Student: How does an antibody grip a surface that mixes exposed hydrophobic side chains with charges of both signs?

Tutor: It has to cover the greasy parts without stranding polar groups. Here that surface belongs to the scorpion sodium channel neurotoxin MeuNaTxalpha-10. Every effect we discuss comes from comparing modelled interfaces, so structures and outcomes alike are computed, not measured.

Student: The toxin sequence is ARDGYIAKPHNCVYECFDAFSSYCNGVCTKNGAKSGYCQILGIYGNGCWCIALPDNVPIRIPGKCH

The starting antibody Fv, numbered sequentially along each chain, is VH: QVQLVQSGAEVKKPGSSVKVSCKASGGTFSKSLVSWVRQAPGQGLEWMGWIYTKSGSTNYAQKFQGRVIITADESSNTAYMELNSLKSEDTAVYYCAKYSYIFYDDDETDTYELRVIWGQGTMVTVSS VL: DIVLTQTPLSLPVSLGDQASISCRSSQSLLHPDGEYSLHWYLQKPGQSPKLLIYKVSNRASGVPDRFSGSGSGTDFTLKISRVEAEDLGVYFCSQISRNWIITFGAGTKLELK

Predicted starting complex, target first:
Amino acid sequence: ARDGYIAKPHNCVYECFDAFSSYCNGVCTKNGAKSGYCQILGIYGNGCWCIALPDNVPIRIPGKCH
Amino acid sequence: QVQLVQSGAEVKKPGSSVKVSCKASGGTFSKSLVSWVRQAPGQGLEWMGWIYTKSGSTNYAQKFQGRVIITADESSNTAYMELNSLKSEDTAVYYCAKYSYIFYDDDETDTYELRVIWGQGTMVTVSS
Amino acid sequence: DIVLTQTPLSLPVSLGDQASISCRSSQSLLHPDGEYSLHWYLQKPGQSPKLLIYKVSNRASGVPDRFSGSGSGTDFTLKISRVEAEDLGVYFCSQISRNWIITFGAGTKLELK
Repeated sequence: ARDGYIAKPHNCVYECFDAFSSYCNGVCTKNGAKSGYCQILGIYGNGCWCIALPDNVPIRIPGKCH
Repeated sequence: QVQLVQSGAEVKKPGSSVKVSCKASGGTFSKSLVSWVRQAPGQGLEWMGWIYTKSGSTNYAQKFQGRVIITADESSNTAYMELNSLKSEDTAVYYCAKYSYIFYDDDETDTYELRVIWGQGTMVTVSS
Repeated sequence: DIVLTQTPLSLPVSLGDQASISCRSSQSLLHPDGEYSLHWYLQKPGQSPKLLIYKVSNRASGVPDRFSGSGSGTDFTLKISRVEAEDLGVYFCSQISRNWIITFGAGTKLELK
């Protein structure tokens, strides 16, 4: 398990808009993470950051989002 | 280029309320964080709260919790800040500030440009 | 809330001088993704604040290269390599926390001697 932004196809984060973390927590826990929250103004803008995401779930890496 | 135009100066009595507007001109508030910040005469900047215009979600500084209401009307490209139960220490210039970003798609690195646009300020004077 | 402490509060200069302004936070501003949400604003006399530097070291659009930002952890610095008259005003550092709380330093007034 590791923390990170879930990578949607193709290498794109789940954009978030909510001051509360309910949306991101839902996205993260549905993918097996312990929890999640919306990181505003992070390295990839406003994206869902997941805590303890399973190793088999892809995470966002440097490079293009398309 | 987007500009934020705020409503005009107000003189209020203690115990009353004020509602300041902030209208985007030359663009929209779409997917924006609109923050409200005040500055008492001779003092620094004090964050009051913000709204994310897409969802209507808000967060308020604890000092203003229960006295401030921040709203946005996407159809009119206008955000509002209402401050209730005014006291003389609420005399200040009130600013709106729009936070947005431009995400640059790059093969080797991801970067974004943060843009913060401030309104011209609205002087609110609270006196008897 | 994260407290930002700016020093000095007043910085008298002559035109052409180097200037250096410090911002220290009460706790680390490092996000787990390696990003810092530490920004600098300039408020010229009679004007609204304007974004100068974002994410520690990135100049906002239209900001001259004589402005630079640096720092990590809890200690951040804004430098002006050669002060010009248009640079006079009050400089604020600002941060946005994980729970979307914004705080500002008290400001540093850059003024002529």

That is our first reference. What happens with heavy aspartate 107 to tyrosine plus light aspartate 33 to tyrosine?

Tutor: Heavy Asp107 forms a salt bridge with toxin Lys64; light Asp33 hydrogen-bonds to toxin Tyr5 and the Ile43 backbone and touches Trp49. Predicted affinity decreases. Neither tyrosine can be placed reliably, so blame is hard to assign.

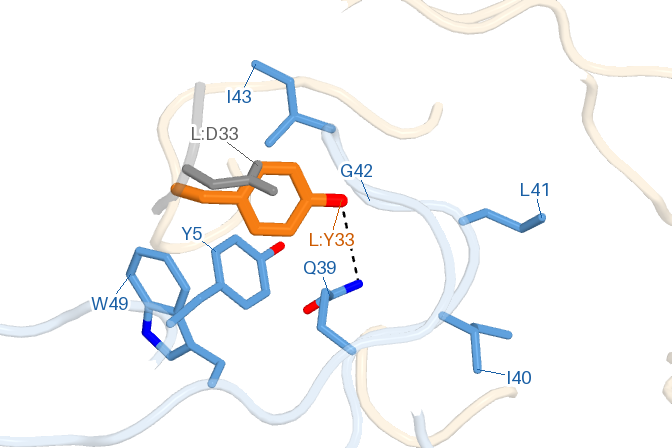
Light aspartate 33 to tyrosine near toxin Tyr5, Ile43 and Trp49, with the old side chain gray, the new orange and the toxin blue. The close-ups each come from a single predicted structure, whose polar contacts are dashed; a bond that most other predictions lack is treated as absent in the text.

Student: And heavy aspartate 107 to serine with light arginine 98 to lysine?

Tutor: Asp107 has that salt bridge, and Arg98 lies against toxin Tyr37. Predicted affinity hardly moves. Both replacements only graze the toxin, suggesting that neither original contact is essential.

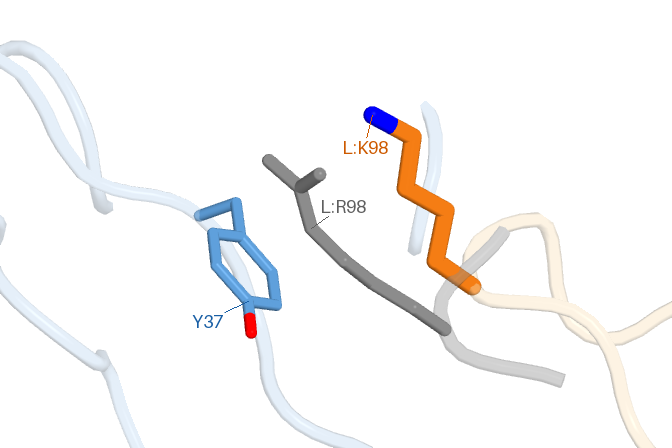
Light arginine 98 to lysine, with toxin Tyr37.

Student: What about heavy leucine 114 to arginine?

Tutor: Leu114 just brushes toxin Leu41. The mutation is computed to be neutral. Arginine packs against Leu41 and hydrogen-bonds to its backbone, but contacts with toxin Leu41 and Tyr44 disappear elsewhere, perhaps cancelling the gain.

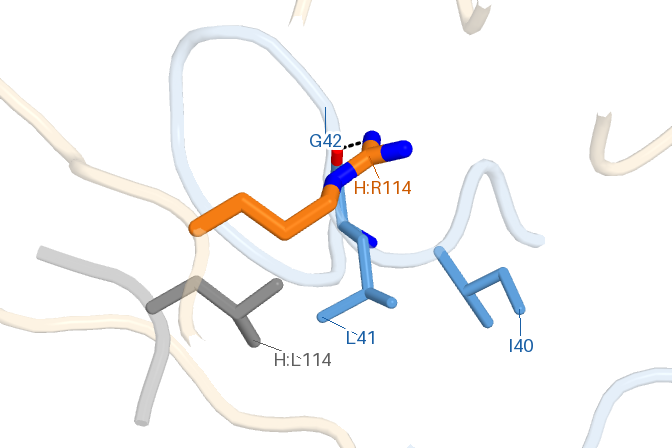
Heavy leucine 114 to arginine, with toxin Ile40, Leu41 and Gly42.

Student: Suppose we pair heavy phenylalanine 103 to tyrosine with light tryptophan 100 to leucine?

Tutor: Phe103 has no stable contact, while Trp100 spans toxin Phe17, Asp18, Ala19, Cys38 and Ile40, bonding to the Cys38 backbone. This variant is a better predicted binder and becomes the reference. Tyr103 hydrogen-bonds to the toxin Cys65 backbone, and Leu100 keeps only Ile40. The added hydroxyl or the reduced bulk could be responsible.

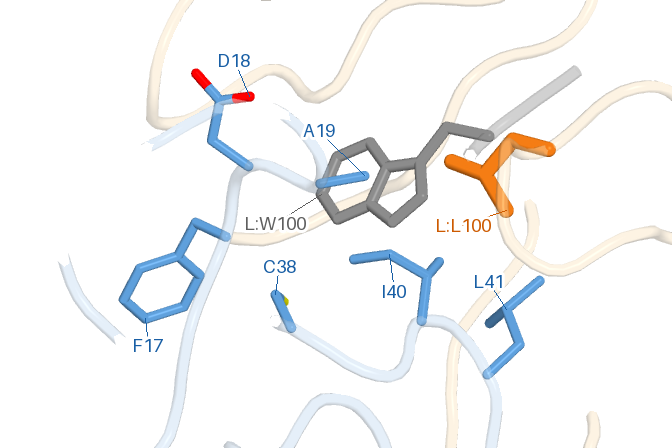
Light tryptophan 100 to leucine, with toxin Phe17, Ala19, Cys38 and Ile40.

Student: How does light proline 32 to histidine fare?

Tutor: Pro32 rests on toxin Trp49. Predicted affinity falls. Histidine keeps Trp49 and adds packing and a hydrogen bond with toxin Tyr37, so the contacts leave the decline unexplained.

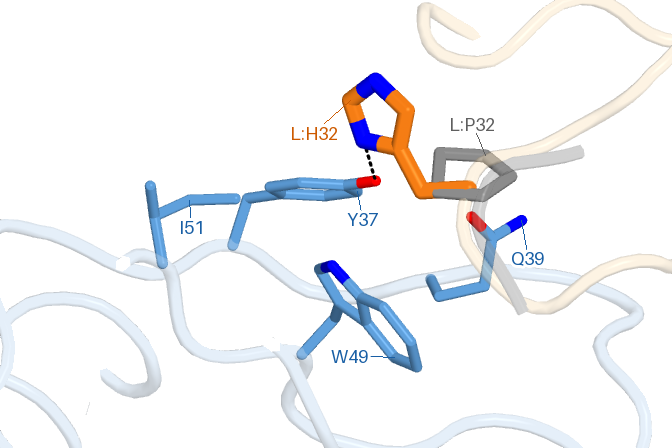
Light proline 32 to histidine, with toxin Tyr37 and Trp49.

Student: And light aspartate 33 to glycine?

Tutor: Asp33 still engages toxin Tyr5, Ile43 and Trp49. The mutation is computed to be strongly unfavorable, and the resulting pose is uncertain. Glycine removes the side chain and may also loosen the loop.

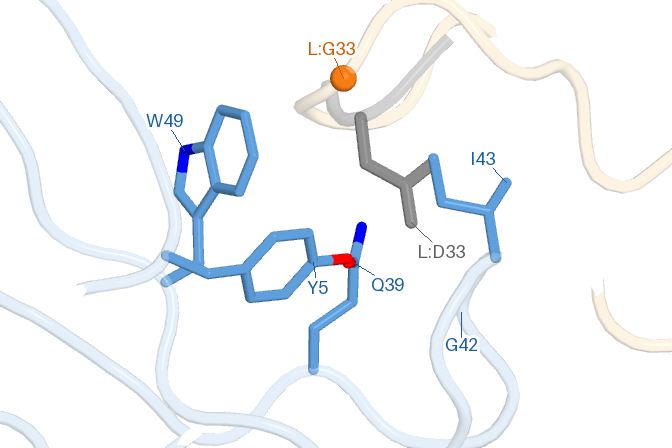
Light aspartate 33 to glycine, with toxin Tyr5, Ile43 and Trp49.

Student: What if heavy tyrosine 52 to leucine accompanies light proline 32 to histidine?

Tutor: Tyr52 leans on toxin Phe17, and Pro32 on Trp49. Predicted affinity increases, and both mutations enter the reference. Leu52 meets toxin Asp18, Ala19 and Ile40, His32 touches Tyr37 and Trp49, and heavy Ser55 gains a hydrogen bond to the Phe17 backbone. Since histidine alone is unfavorable, leucine probably makes the difference, perhaps by letting its loop settle closer.

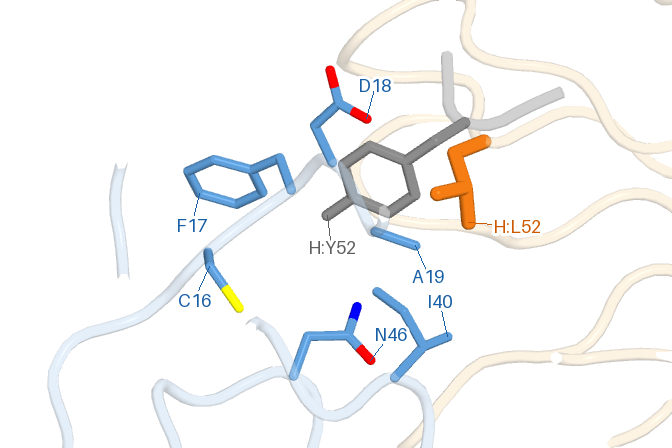
Heavy tyrosine 52 to leucine, with toxin Phe17, Asp18, Ala19 and Ile40.

Student: How about heavy aspartate 110 to leucine with light isoleucine 96 to leucine?

Tutor: Asp110 pairs with toxin Arg60 and hydrogen-bonds to the Lys64 and Cys65 backbone; Ile96 skims Leu41. The result is a poorer predicted binder. Leu96 packs against Leu41, but Leu110 merely grazes toxin Gly63. Losing those polar interactions is the likelier cause, though neither mutation is isolated.

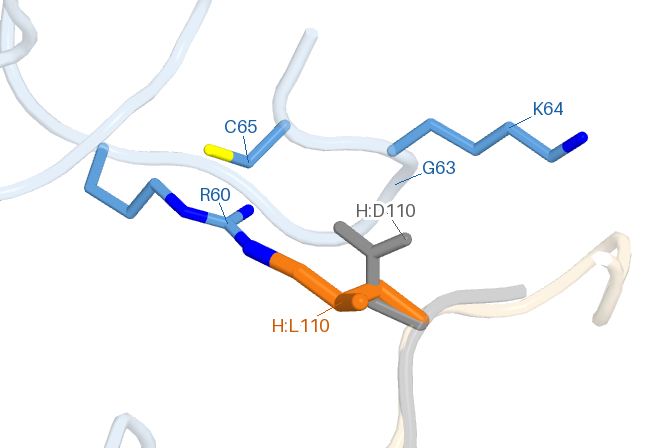
Heavy aspartate 110 to leucine, with toxin Arg60, Gly63, Lys64 and Cys65.

Student: And heavy lysine 31 to arginine together with light aspartate 33 to glycine?

Tutor: Lys31 bridges to toxin Glu15 and touches Phe17, while Asp33 retains its usual partners. Predicted affinity drops sharply. Arginine preserves both lysine contacts, whereas glycine scarcely reaches toxin Trp49. Given its earlier effect alone, glycine is the probable culprit.

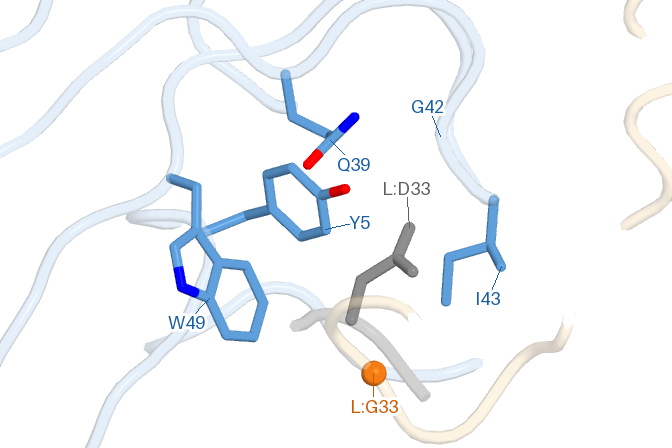
Light aspartate 33 to glycine, with toxin Tyr5, Gln39, Ile43 and Trp49.

Student: What does heavy serine 57 to valine do?

Tutor: Ser57 hydrogen-bonds to toxin Asp18 and touches Phe20. Predicted affinity stays about level. Valine packs against both, apparently making up for the lost bond.

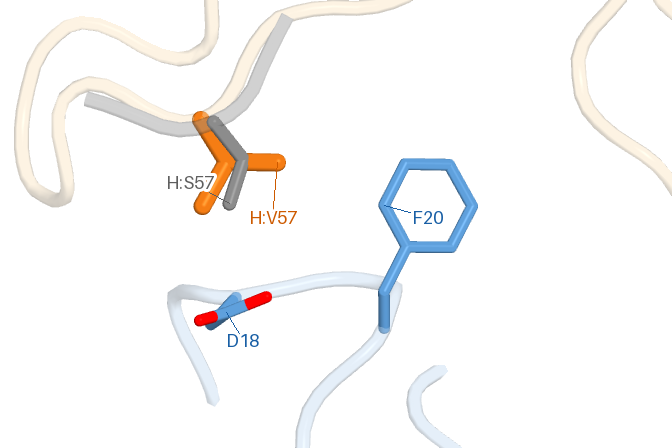
Heavy serine 57 to valine, with toxin Asp18 and Phe20.

Student: And light serine 37 to histidine?

Tutor: Light Ser37 has no consistent partner. The variant is a comparable predicted binder. Histidine faintly touches toxin Gln39 through Gly42, while light Asp33 loses its hydrogen bonds to Tyr5 and Ile43. Those particular bonds therefore may not be the whole reason aspartate matters.

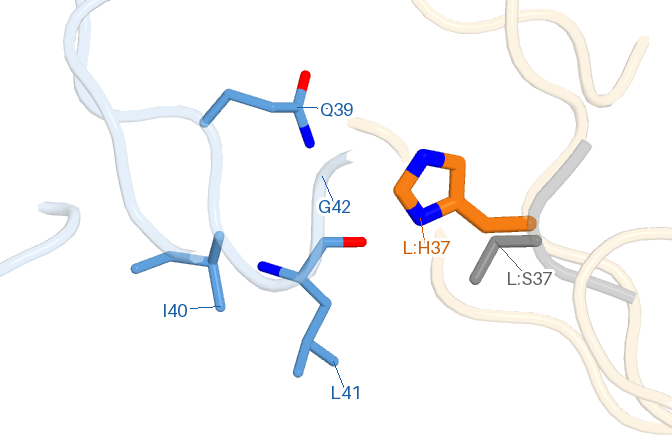
Light serine 37 to histidine, with toxin Gln39 through Gly42.

Student: What comes of heavy leucine 33 to phenylalanine plus heavy serine 55 to tryptophan?

Tutor: Leu33 sits against toxin Leu41; Ser55 bonds to the Phe17 backbone and touches Asp18. The pair is computed to be highly unfavorable. Phe33 finds no lasting contact, Trp55 packs on Phe17 without the bond, and heavy Leu52 loses toxin Ala19 and Ile40. Either larger ring might disturb the fit.

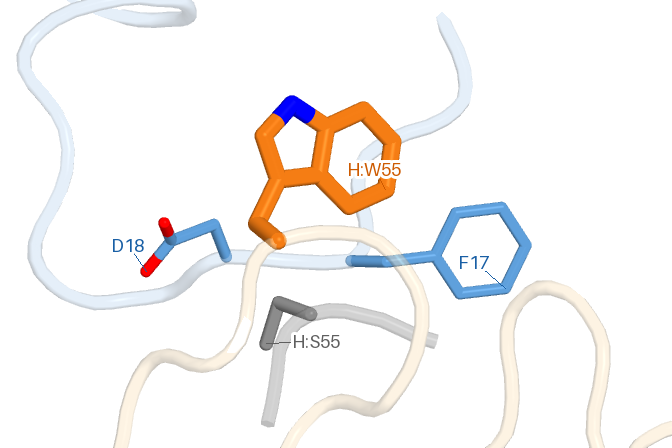
Heavy serine 55 to tryptophan, with toxin Phe17 and Asp18.

Student: How about heavy tyrosine 99 to serine?

Tutor: Tyr99 lies against toxin Leu41. Predicted affinity decreases. Serine still reaches Leu41, but presumably covers that hydrophobic side chain less well than a ring does.

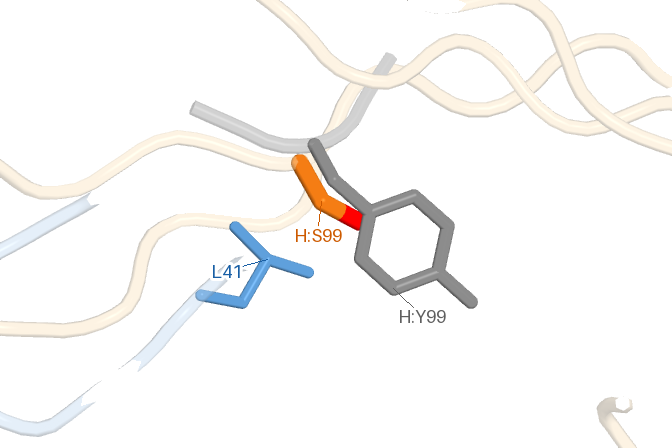
Heavy tyrosine 99 to serine, with toxin Leu41.

Student: And heavy leucine 52 to isoleucine with heavy aspartate 105 to glutamate?

Tutor: Leu52 contacts toxin Asp18, Ala19 and Ile40, and Asp105 forms a salt bridge with Lys64. This is a much poorer predicted binder. Ile52 keeps Ile40 but trades the others for Phe17, Glu105 loses the bridge, and several contacts vanish elsewhere. Branching or length may matter even when the chemistry is conserved, though we cannot say which.

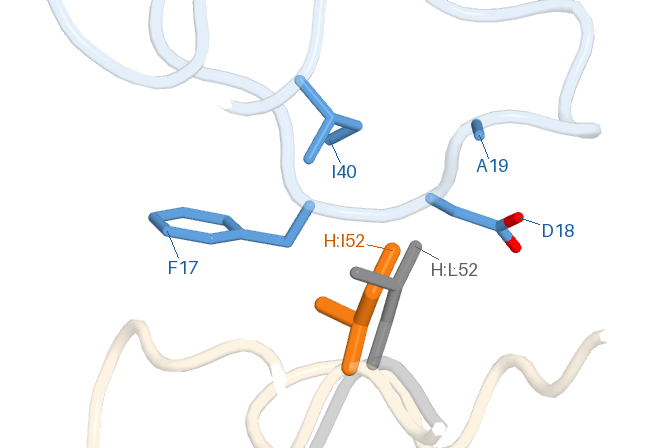
Heavy leucine 52 to isoleucine, with toxin Phe17, Asp18, Ala19 and Ile40.

Student: What about heavy tyrosine 101 to methionine?

Tutor: Tyr101 rests on toxin Gly45. The mutation is computed to be favorable and joins the reference. Methionine keeps Gly45 and adds Leu41, plausibly because a flexible nonpolar chain follows this loop better than a rigid ring.

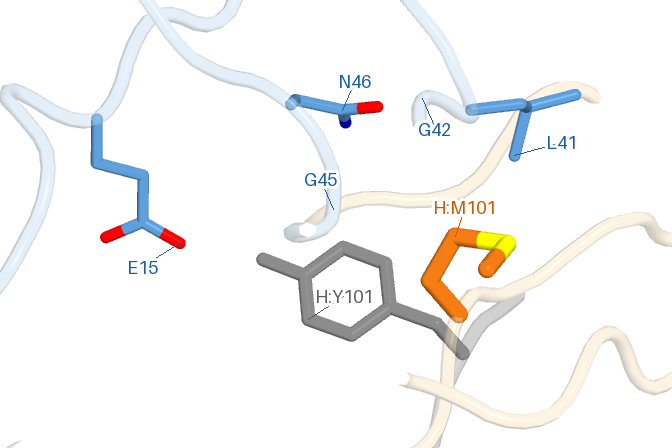
Heavy tyrosine 101 to methionine, with toxin Leu41, Gly42 and Gly45.

Student: And heavy tryptophan 50 to methionine?

Tutor: Trp50 contacts toxin Phe20. Predicted affinity increases, so the reference takes this mutation. Met50 itself has no persistent toxin contact. However, heavy Met101 gains toxin Gly42, and heavy Tyr103 packs against Tyr44 and hydrogen-bonds to Arg60, while heavy Asp110 and Tyr112 shed some contacts. The benefit seems indirect, perhaps because less bulk lets the toxin reseat.

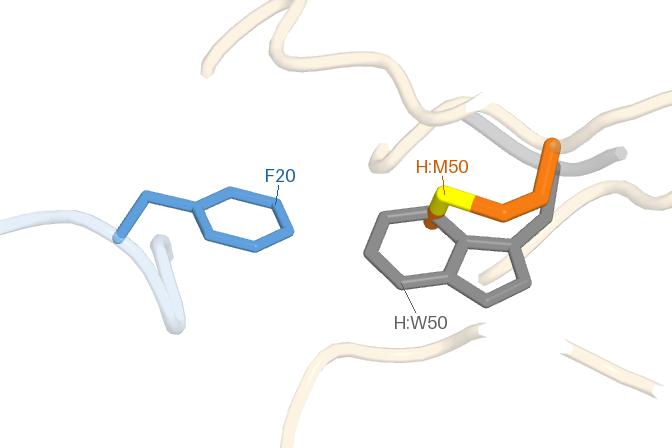
Heavy tryptophan 50 to methionine, with toxin Phe20.

Student: Which design is best overall?

Tutor: This latest one, a far better predicted binder than the start, with a confidently modelled interface. It carries heavy Met50, Leu52, Met101 and Tyr103, and light His32 and Leu100.

Its sequence is VH: QVQLVQSGAEVKKPGSSVKVSCKASGGTFSKSLVSWVRQAPGQGLEWMGMILTKSGSTNYAQKFQGRVIITADESSNTAYMELNSLKSEDTAVYYCAKYSMIYYDDDETDTYELRVIWGQGTMVTVSS VL: DIVLTQTPLSLPVSLGDQASISCRSSQSLLHHDGEYSLHWYLQKPGQSPKLLIYKVSNRASGVPDRFSGSGSGTDFTLKISRVEAEDLGVYFCSQISRNLIITFGAGTKLELK

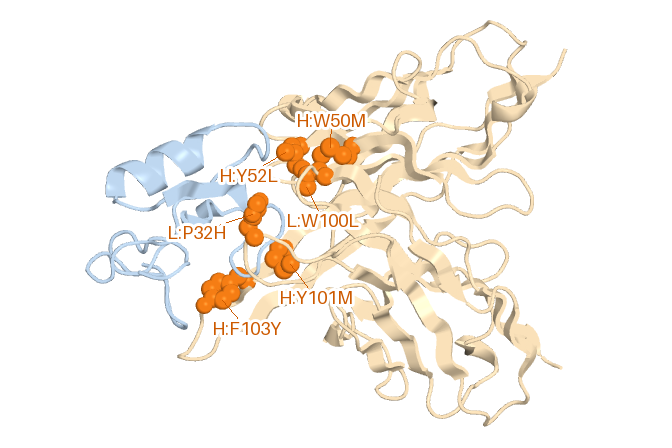
The final complex, with the toxin pale blue, the antibody pale orange and the mutated side chains as orange spheres.

Student: So what does this toxin want from a binder?

Tutor: The predictions favor nonpolar cover for the toxin loop from Ile40 to Gly45: leucines at heavy 52 and light 100, methionine at heavy 101 and a tyrosine ring at heavy 99. Around it they favor polar partners, with a positive charge at heavy 31 for toxin Glu15, a small serine at heavy 55 for the Phe17 backbone, and heavy Tyr103, Asp105 and Asp110 facing Tyr44 and the toxin's basic tail. Some of these preferences rest only on paired mutations or modelled contacts. Light Asp33, beside toxin Gln39 and Trp49, is worth keeping, while heavy 57 and 107 appear tolerant.

The predictions argue against glycine at light 33, serine at heavy 99, tryptophan at heavy 50, and enlarging heavy 33 and 55 together. On this surface, they reward a good fit over bulk or extra contacts.